# Nanobody variants against an Ead/Ea22-like family protein

Target, an Ead/Ea22-like family protein: MSTTNFLDSLDYEQLKFCRDECEARIRAIKEEEKKVAWAVTDRGINFGWFRTEDYPKAVECLAAAAAERWADADKENPGTRYELNIAIEGERLPLSEYNALFADGQWG

Starting nanobody, numbered sequentially along the chain: QLQLVESGGGLVQAGGSMRLSCAASGTGKLYTMGWHRQAPGKQRELVAKIIIKITFEDDSVKGRFTISRDNTKNTVYLQMNSLKVEDTAVYYCAARDTPGKYTDYWGQGTQVTVSS

Predicted starting complex, target first:
């Protein structure tokens, strides 16, 4: 039975119930448990991911990335230094994605 | 195009030391490099990685293994001290070509055997 055929078979009260059930399921998906992973980036380049508890290491990485990119950018193109945008960004990831990011056998 | 060449493996007695090297060729600067290992019948596991200058060593080797890199080359090293029989594995060098191709590259591996 197609979704359309199923829905056509429902009366008003049944349709209201389906609407409410869909809204509840969507809300649960939006509220899936999440953890923050820290990304050190420069204009779309991701130098690496750090676990929630490794924020201090991410800060160290930021400083190292800033220094190294500053030196390298001038060698690449004299104007590039002024376009650098090195940042730490917190990404709230579903727990499954967070765990996959740091799984053994991956780079995580 | 990117080629990773490991060296330094071999046979060593427990308690001994060994240094692995990995040189990358054929590309610009690589910011992320590391070492993985795979013992017979086991899954490949991360041993250590370096992102710019920030190092991570797996808890099982922390304090015994140290990753480092040559800032003027795409070369990464793994210094392994206080080796144990359970460190026996094929060790693979790995690199991530970012921002280039977003592709992980792997070396052919070098055998490290720790005898008791």
């Amino acid at each position: 039975m197609s979704t359309t055929n199923f829905l056509d078979s429902l009366d008003y009260e049944q349709l209201k119930f389906c609407r409410d059930e869909c809204e509840a399921r969507i809300r649960a998906i939006k509220e899936e448990e999440k953890k923050v992973a820290w990304a050190v980036t420069d204009r779309g380049i991701n130098f690496g991911w750090f676990r929630t508890e490794d924020y201090p290491k991410a800060v160290e990485c930021l400083a190292a990335a800033a220094a190294e990119r500053w030196a390298d950018a001038d060698k690449e193109n004299p104007g590039t230094r002024y376009e650098l945008n090195i940042a730490i960004e917190g990404e709230r990831l579903p727990l499954s994605e967070y765990n996959a990011l740091f799984a053994d056998g991956q780079w995580g | 195009q990117l080629q990773l060449v490991e060296s330094g493996g071999g046979l060593v007695q427990a308690g001994g030391s060994m240094r692995l090297s990995c040189a990358a060729s054929g590309t610009g600067k690589l910011y992320t490099m590391g070492w993985h290992r795979q013992a017979p019948g086991k899954q490949r596991e991360l041993v250590a990685k370096i992102i710019i200058k920030i190092t991570f060593e797996d808890d099982s080797v922390k304090g015994r293994f140290t990753i480092s890199r040559d800032n003027t080359k795409n070369t990464v090293y793994l210094q392994m001290n206080s080796l144990k029989v359970e460190d026996t594995a094929v060790y693979y060098c790995a690199a991530r070509d970012t921002p280039g191709k977003y592709t992980d590259y792997w070396g052919q591996g070098t055998q490290v055997t720790v005898s008791s």

All structures, and all verdicts on whether binding rises, falls or holds, are computed rather than measured.

## 1. K49E

Is the K49E design predicted to bind worse than the starting nanobody?

Yes, worse. Binder K49, in CDR2, lies against target W107, and with glutamate there the complex cannot be modelled confidently. Lysine's long chain and positive charge probably suit the tryptophan ring better than a shorter, acidic side chain does.

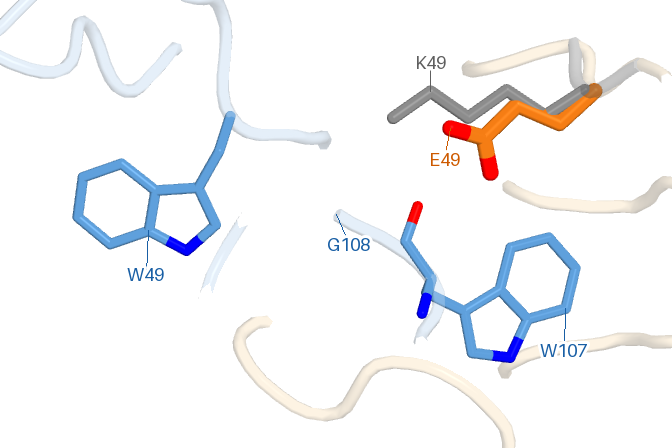
K49E laid onto the earlier pose, with the old side chain gray, the new one orange and target W49, W107 and G108 blue. Each close-up shows one of several predicted models, with close polar atoms joined by dashes; the text follows the consensus of the predictions, so the two can differ.

## 2. K49F

Is the K49F design expected to be a better binder than the start?

No, a poorer one. Phenylalanine could in principle stack on target W107, yet no reliable binding arrangement emerges. With both an acid and an aromatic ring disfavored, the position seems to need lysine's charge, its flexibility, or both.

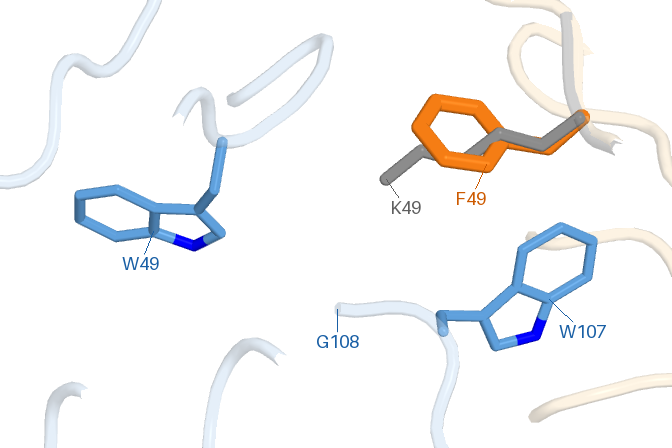
K49F laid onto the earlier pose, beside target W49, W107 and G108.

## 3. T32M

Which direction does predicted binding move with T32M?

Nowhere; it stays about level with the start. Binder T32, in CDR1, hydrogen-bonds to the backbone of target F47 and touches target W107. Methionine keeps only the W107 contact. Its larger nonpolar surface may offset the lost bond, but with no net gain, T32 stays.

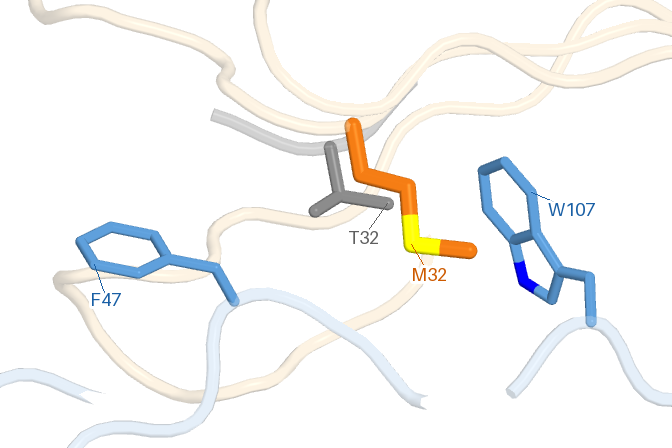
T32M with target F47 and W107.

## 4. I51E

Does I51E give better predicted affinity than the start has?

No, poorer affinity. Binder I51, in CDR2, rests on target F47, G48 and F50, whereas the mutant has no dependable placement. The likely cost is pressing a charged carboxylate onto a nonpolar strand surface that cannot replace its surrounding water.

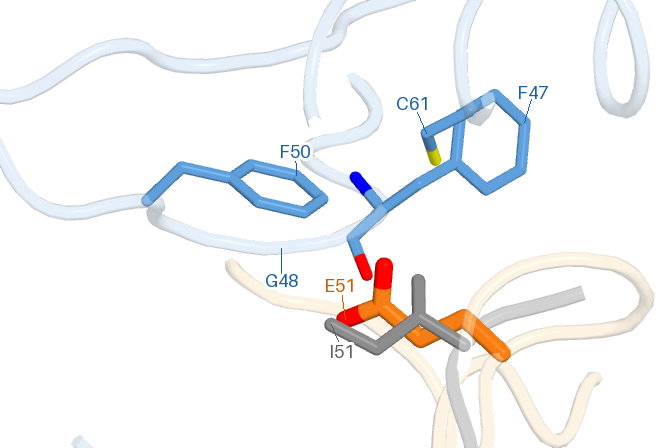
I51E laid onto the earlier pose, near target F47, G48, F50 and C61.

## 5. Y31F

Is the Y31F design predicted to bind worse than the start?

Yes, worse. Binder Y31, in CDR1, contacts target F47 and R69 and hydrogen-bonds to that arginine. Phenylalanine lacks only the hydroxyl, yet the modelled complex becomes uncertain. This suggests that the ring alone is not enough.

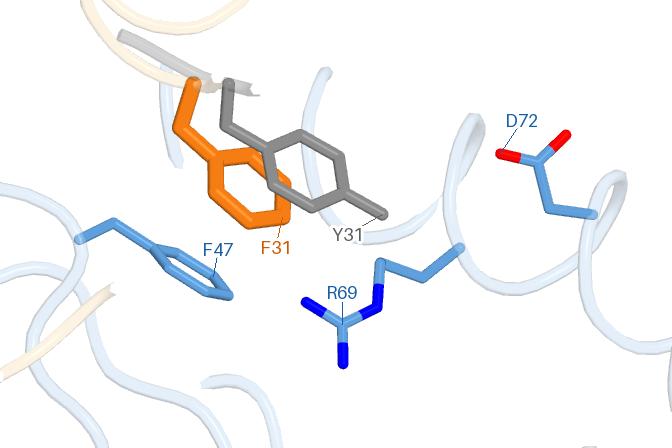
Y31F with target F47, R69 and D72.

## 6. P99S

Is the P99S design expected to be a better binder than the start?

Yes, far better. Binder P99, in CDR3, touches target I45, while serine makes no lasting target contact, so the contacts at this position do not explain the gain. Removing proline's backbone constraint may let the rest of the loop settle more favorably. P99S becomes the best design so far.

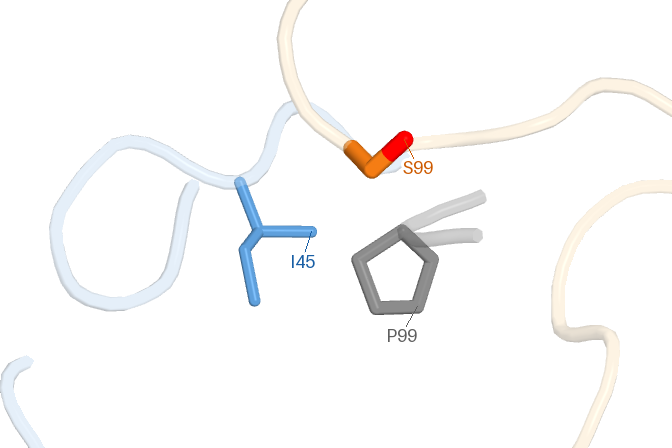
P99S with target I45.

## 7. E57Y

Which direction does predicted binding move when E57Y is added?

Upward. Neither glutamate nor tyrosine at this CDR2 position holds a steady contact with the target. The benefit is presumably indirect, perhaps through loop shape or the removal of a negative charge. E57Y is carried forward with P99S.

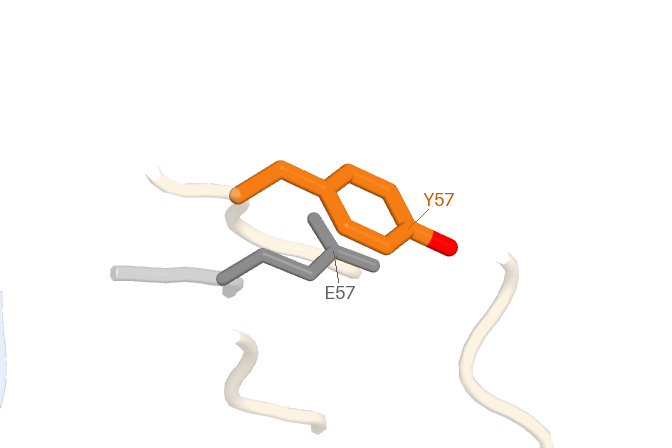
E57Y, with no target residue close enough to be drawn.

## 8. K29S/I54V/T98G

Does K29S/I54V/T98G give better predicted affinity than the best design so far has?

No, about equal affinity. In CDR1, K29S removes a salt bridge to target D72. In CDR2, the shorter V54 loses target F50 but still reaches target K57, E60 and C61. In CDR3, T98G gives up a hydrogen bond to the backbone of target N46 and only grazes that residue.

Elsewhere, binder Y31 gains contact with target I45 and a hydrogen bond to target R69, and binder H36 meets target W107. Binder I51, R69 and D104 lose, respectively, packing against target G48, a salt bridge to target E68 and packing against target W107. Gains and losses may cancel, and the mutations are not kept.

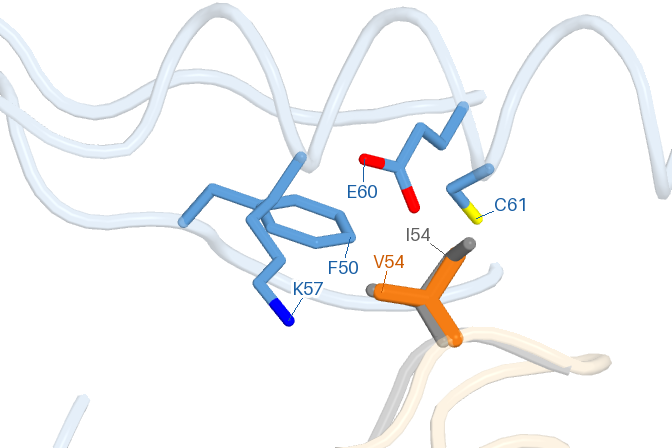
I54V with target F50, K57, E60 and C61.

## 9. G28R/I52V/D104T

Is G28R/I52V/D104T predicted to bind worse than the best design so far?

No, it is better. Binder position 28, in CDR1, has no steady target contact before or after. V52, in CDR2, covers the same nonpolar patch as isoleucine: target F47, C61, A64 and A65. T104, in CDR3, preserves aspartate's hydrogen bond and packing with target W107.

The contacts change elsewhere. Binder N71 gains a hydrogen bond to target E68 and binder R96 reaches target W49, while binder I51 leaves target G48. No single mutation can be credited, and all three are carried forward.

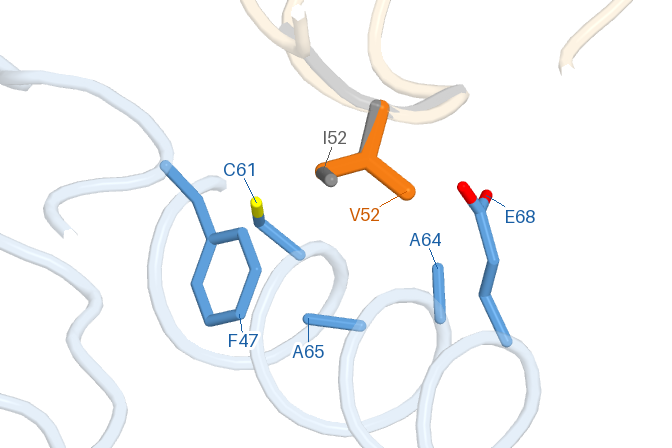
I52V with target F47, C61, A64, A65 and E68.

## 10. K29R

Is K29R expected to make a better binder than the best design so far?

No, they are on par. Arginine, like lysine, forms salt bridges with E68 and D72 on the target helix, so either positive side chain appears to serve. Binder R96 loses its contact with target W49. K29 stays.

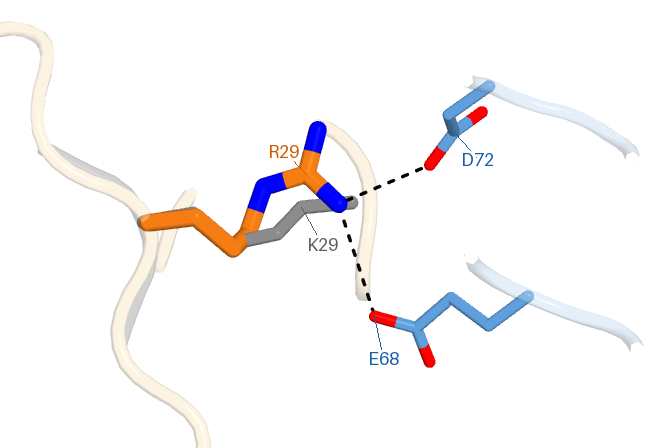
K29R with target E68 and D72.

## 11. K101R

Which direction does predicted binding move with K101R?

It stays flat. Binder K101, in CDR3, lies against target W49 and L101 and forms a salt bridge with target E91. Arginine merely brushes the first two and loses the bridge, and binder R96 slips off target W49. These contacts seem to be dispensable, but the mutation gains nothing and is left out.

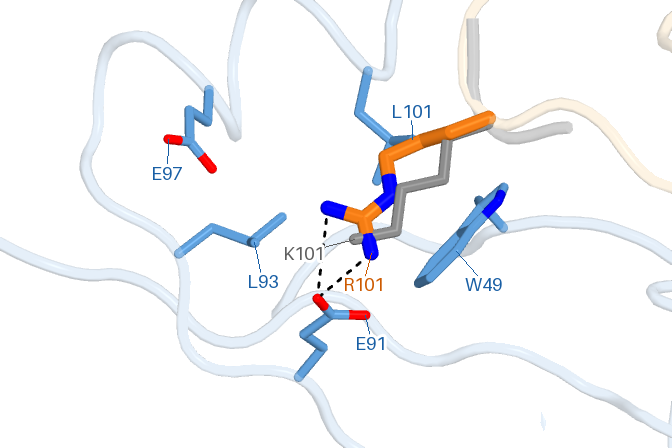
K101R with target W49, E91, L93, E97 and L101.

## 12. Y31N

Does Y31N give better predicted affinity than the best design so far has?

No, far poorer affinity. Binder Y31 now rests on target I45 and F47, whereas asparagine meets target F47 and G48. Binder T98 picks up target I45, but binder K29 loses both salt bridges and binder T32 its hydrogen bond to the target F47 backbone. The large ring may help hold CDR1 in position.

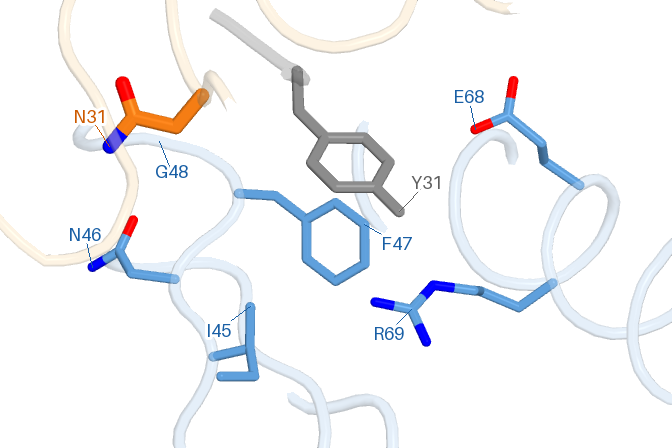
Y31N with target I45, N46, F47, G48, E68 and R69.

## 13. T98M

Is T98M predicted to bind worse than the best design so far?

No, they are comparable. Binder T98 shares a backbone-to-backbone hydrogen bond with target N46, and methionine instead packs against that residue. Binder R96 again loses target W49. The exchange appears roughly even, and T98 stays.

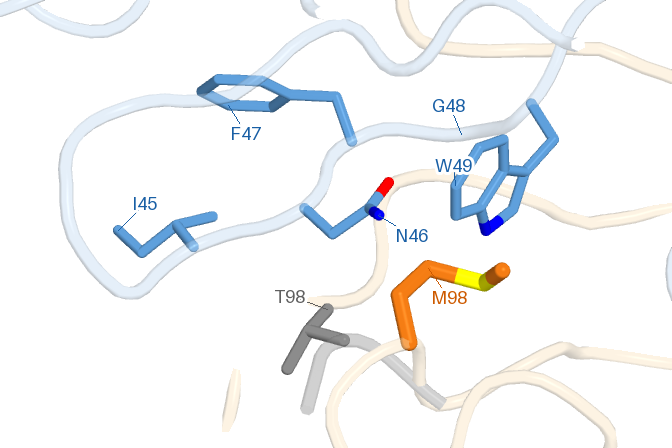
T98M with target I45, N46, F47, G48 and W49.

## 14. Y31Q

Is Y31Q expected to make a better binder than the best design so far?

No, a far poorer one. Like asparagine, glutamine trades target I45 for G48 while keeping F47, and the binder's K29 salt bridges and T32 hydrogen bond disappear. Binder K29 also ends up near target R69, a like charge. Binder R96 gains a hydrogen bond to the backbone of target A100 and contact with target A103, apparently too little to compensate. A longer amide seems no substitute for tyrosine either.

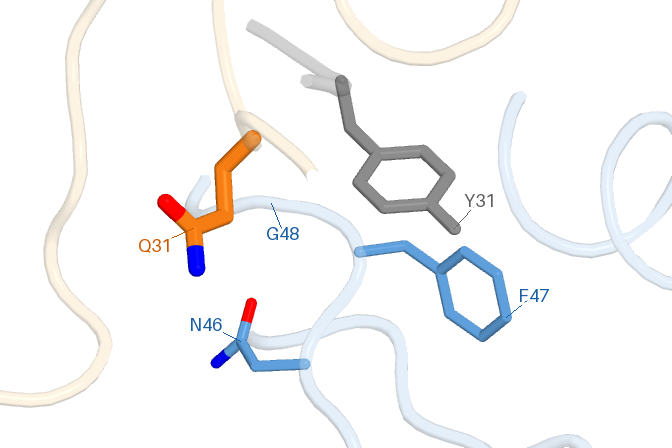
Y31Q, with the old binder laid onto the new pose, near target N46, F47 and G48.

## 15. K29R/K53M/A94L

Which direction does predicted binding move with K29R/K53M/A94L?

Downward. Binder R29 pairs with target D72 and E76 instead of E68 and D72, and approaches the positive target R69. M53, in CDR2, touches target A64 as lysine does. A94, in CDR3, contacts target W107, but leucine does not.

Target W107 also loses its packing with binder L46 and its backbone hydrogen bond with binder K49. Binder R96 leaves target W49, while binder T98 gains target I45. Since K29R alone is neutral, crowding by leucine around W107 is a plausible cause, though no design isolates it.

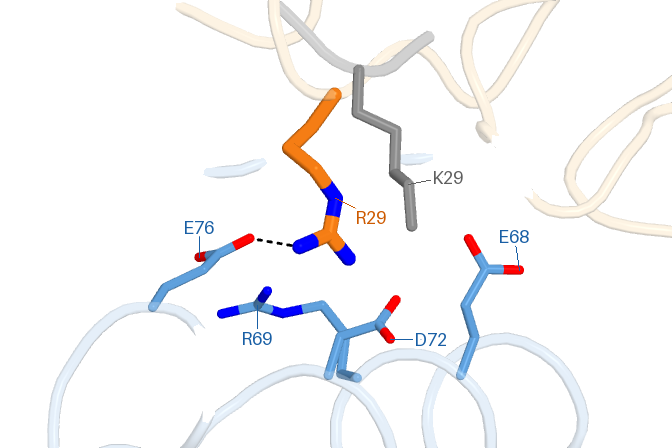
K29R with target E68, R69, D72 and E76.

## 16. I51L/I54F/R96H

Does I51L/I54F/R96H give better predicted affinity than the best design so far has?

No, far poorer affinity. Beforehand, binder I51 and I54 both touch target F50, and I54 also meets target K57, E60 and C61. Binder R96, in CDR3, lies against target W49 and W107 and hydrogen-bonds to the backbone of target L101.

The mutant cannot be placed on the target with confidence. Leucine and phenylalanine may fit the F50 surface poorly, and histidine lacks arginine's reach, but their effects cannot be separated.

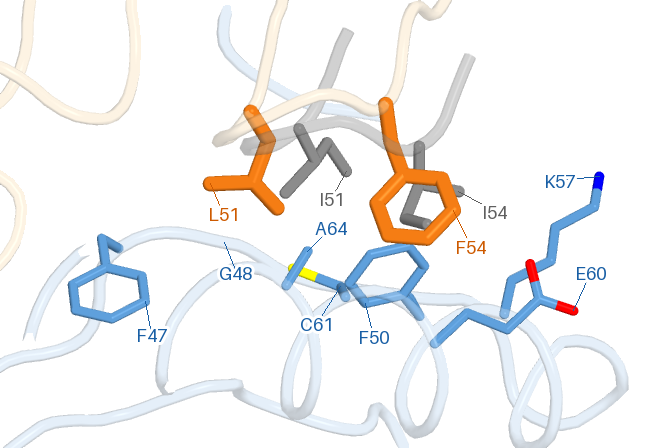
I51L/I54F with target F47, G48, F50, K57, E60, C61 and A64.

## The best design and what the predictions favor

The best design overall carries G28R/I52V/E57Y/P99S/D104T and is predicted to bind far better than the start, with a confidently modelled interface.

Its sequence: QLQLVESGGGLVQAGGSMRLSCAASGTRKLYTMGWHRQAPGKQRELVAKIIVKITFYDDSVKGRFTISRDNTKNTVYLQMNSLKVEDTAVYYCAARDTSGKYTTYWGQGTQVTVSS

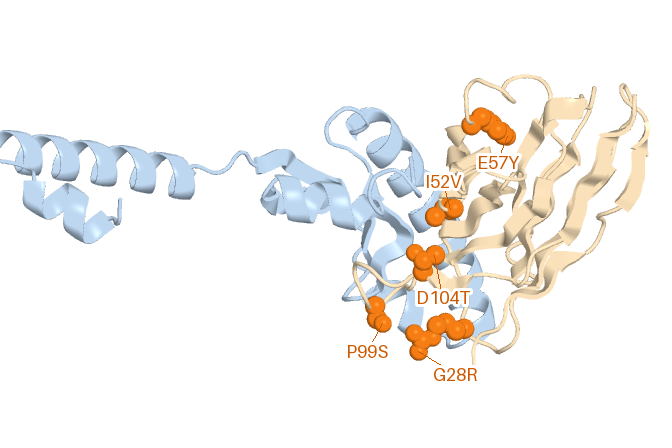
The final complex, with the target pale blue, the binder pale orange and side chains that differ from the start as orange spheres.

The predictions favor a binder that surrounds target W107 and covers the strand bearing target I45, F47, W49 and F50. Binder T32, L46, K49, A94, R96 and T104 gather around W107. Lysine is preferred at 49, while support for a small residue at 94 and arginine at 96 comes only from combined mutations.

Along the strand and neighboring helix, the models favor tyrosine at binder position 31 and branched nonpolar side chains at 51, 52 and 54. Lysine or arginine at binder 29 complements target E68 and D72, although serine is tolerated in one combination. Binder S99 and Y57 improve predicted binding without steady target contacts, and binder positions 32, 98 and 101 accept some change.

The binder changes to avoid, according to the predictions, are glutamate at 49 or 51, phenylalanine at 49, a return to proline at 99, and loss of either the hydroxyl or the ring of Y31.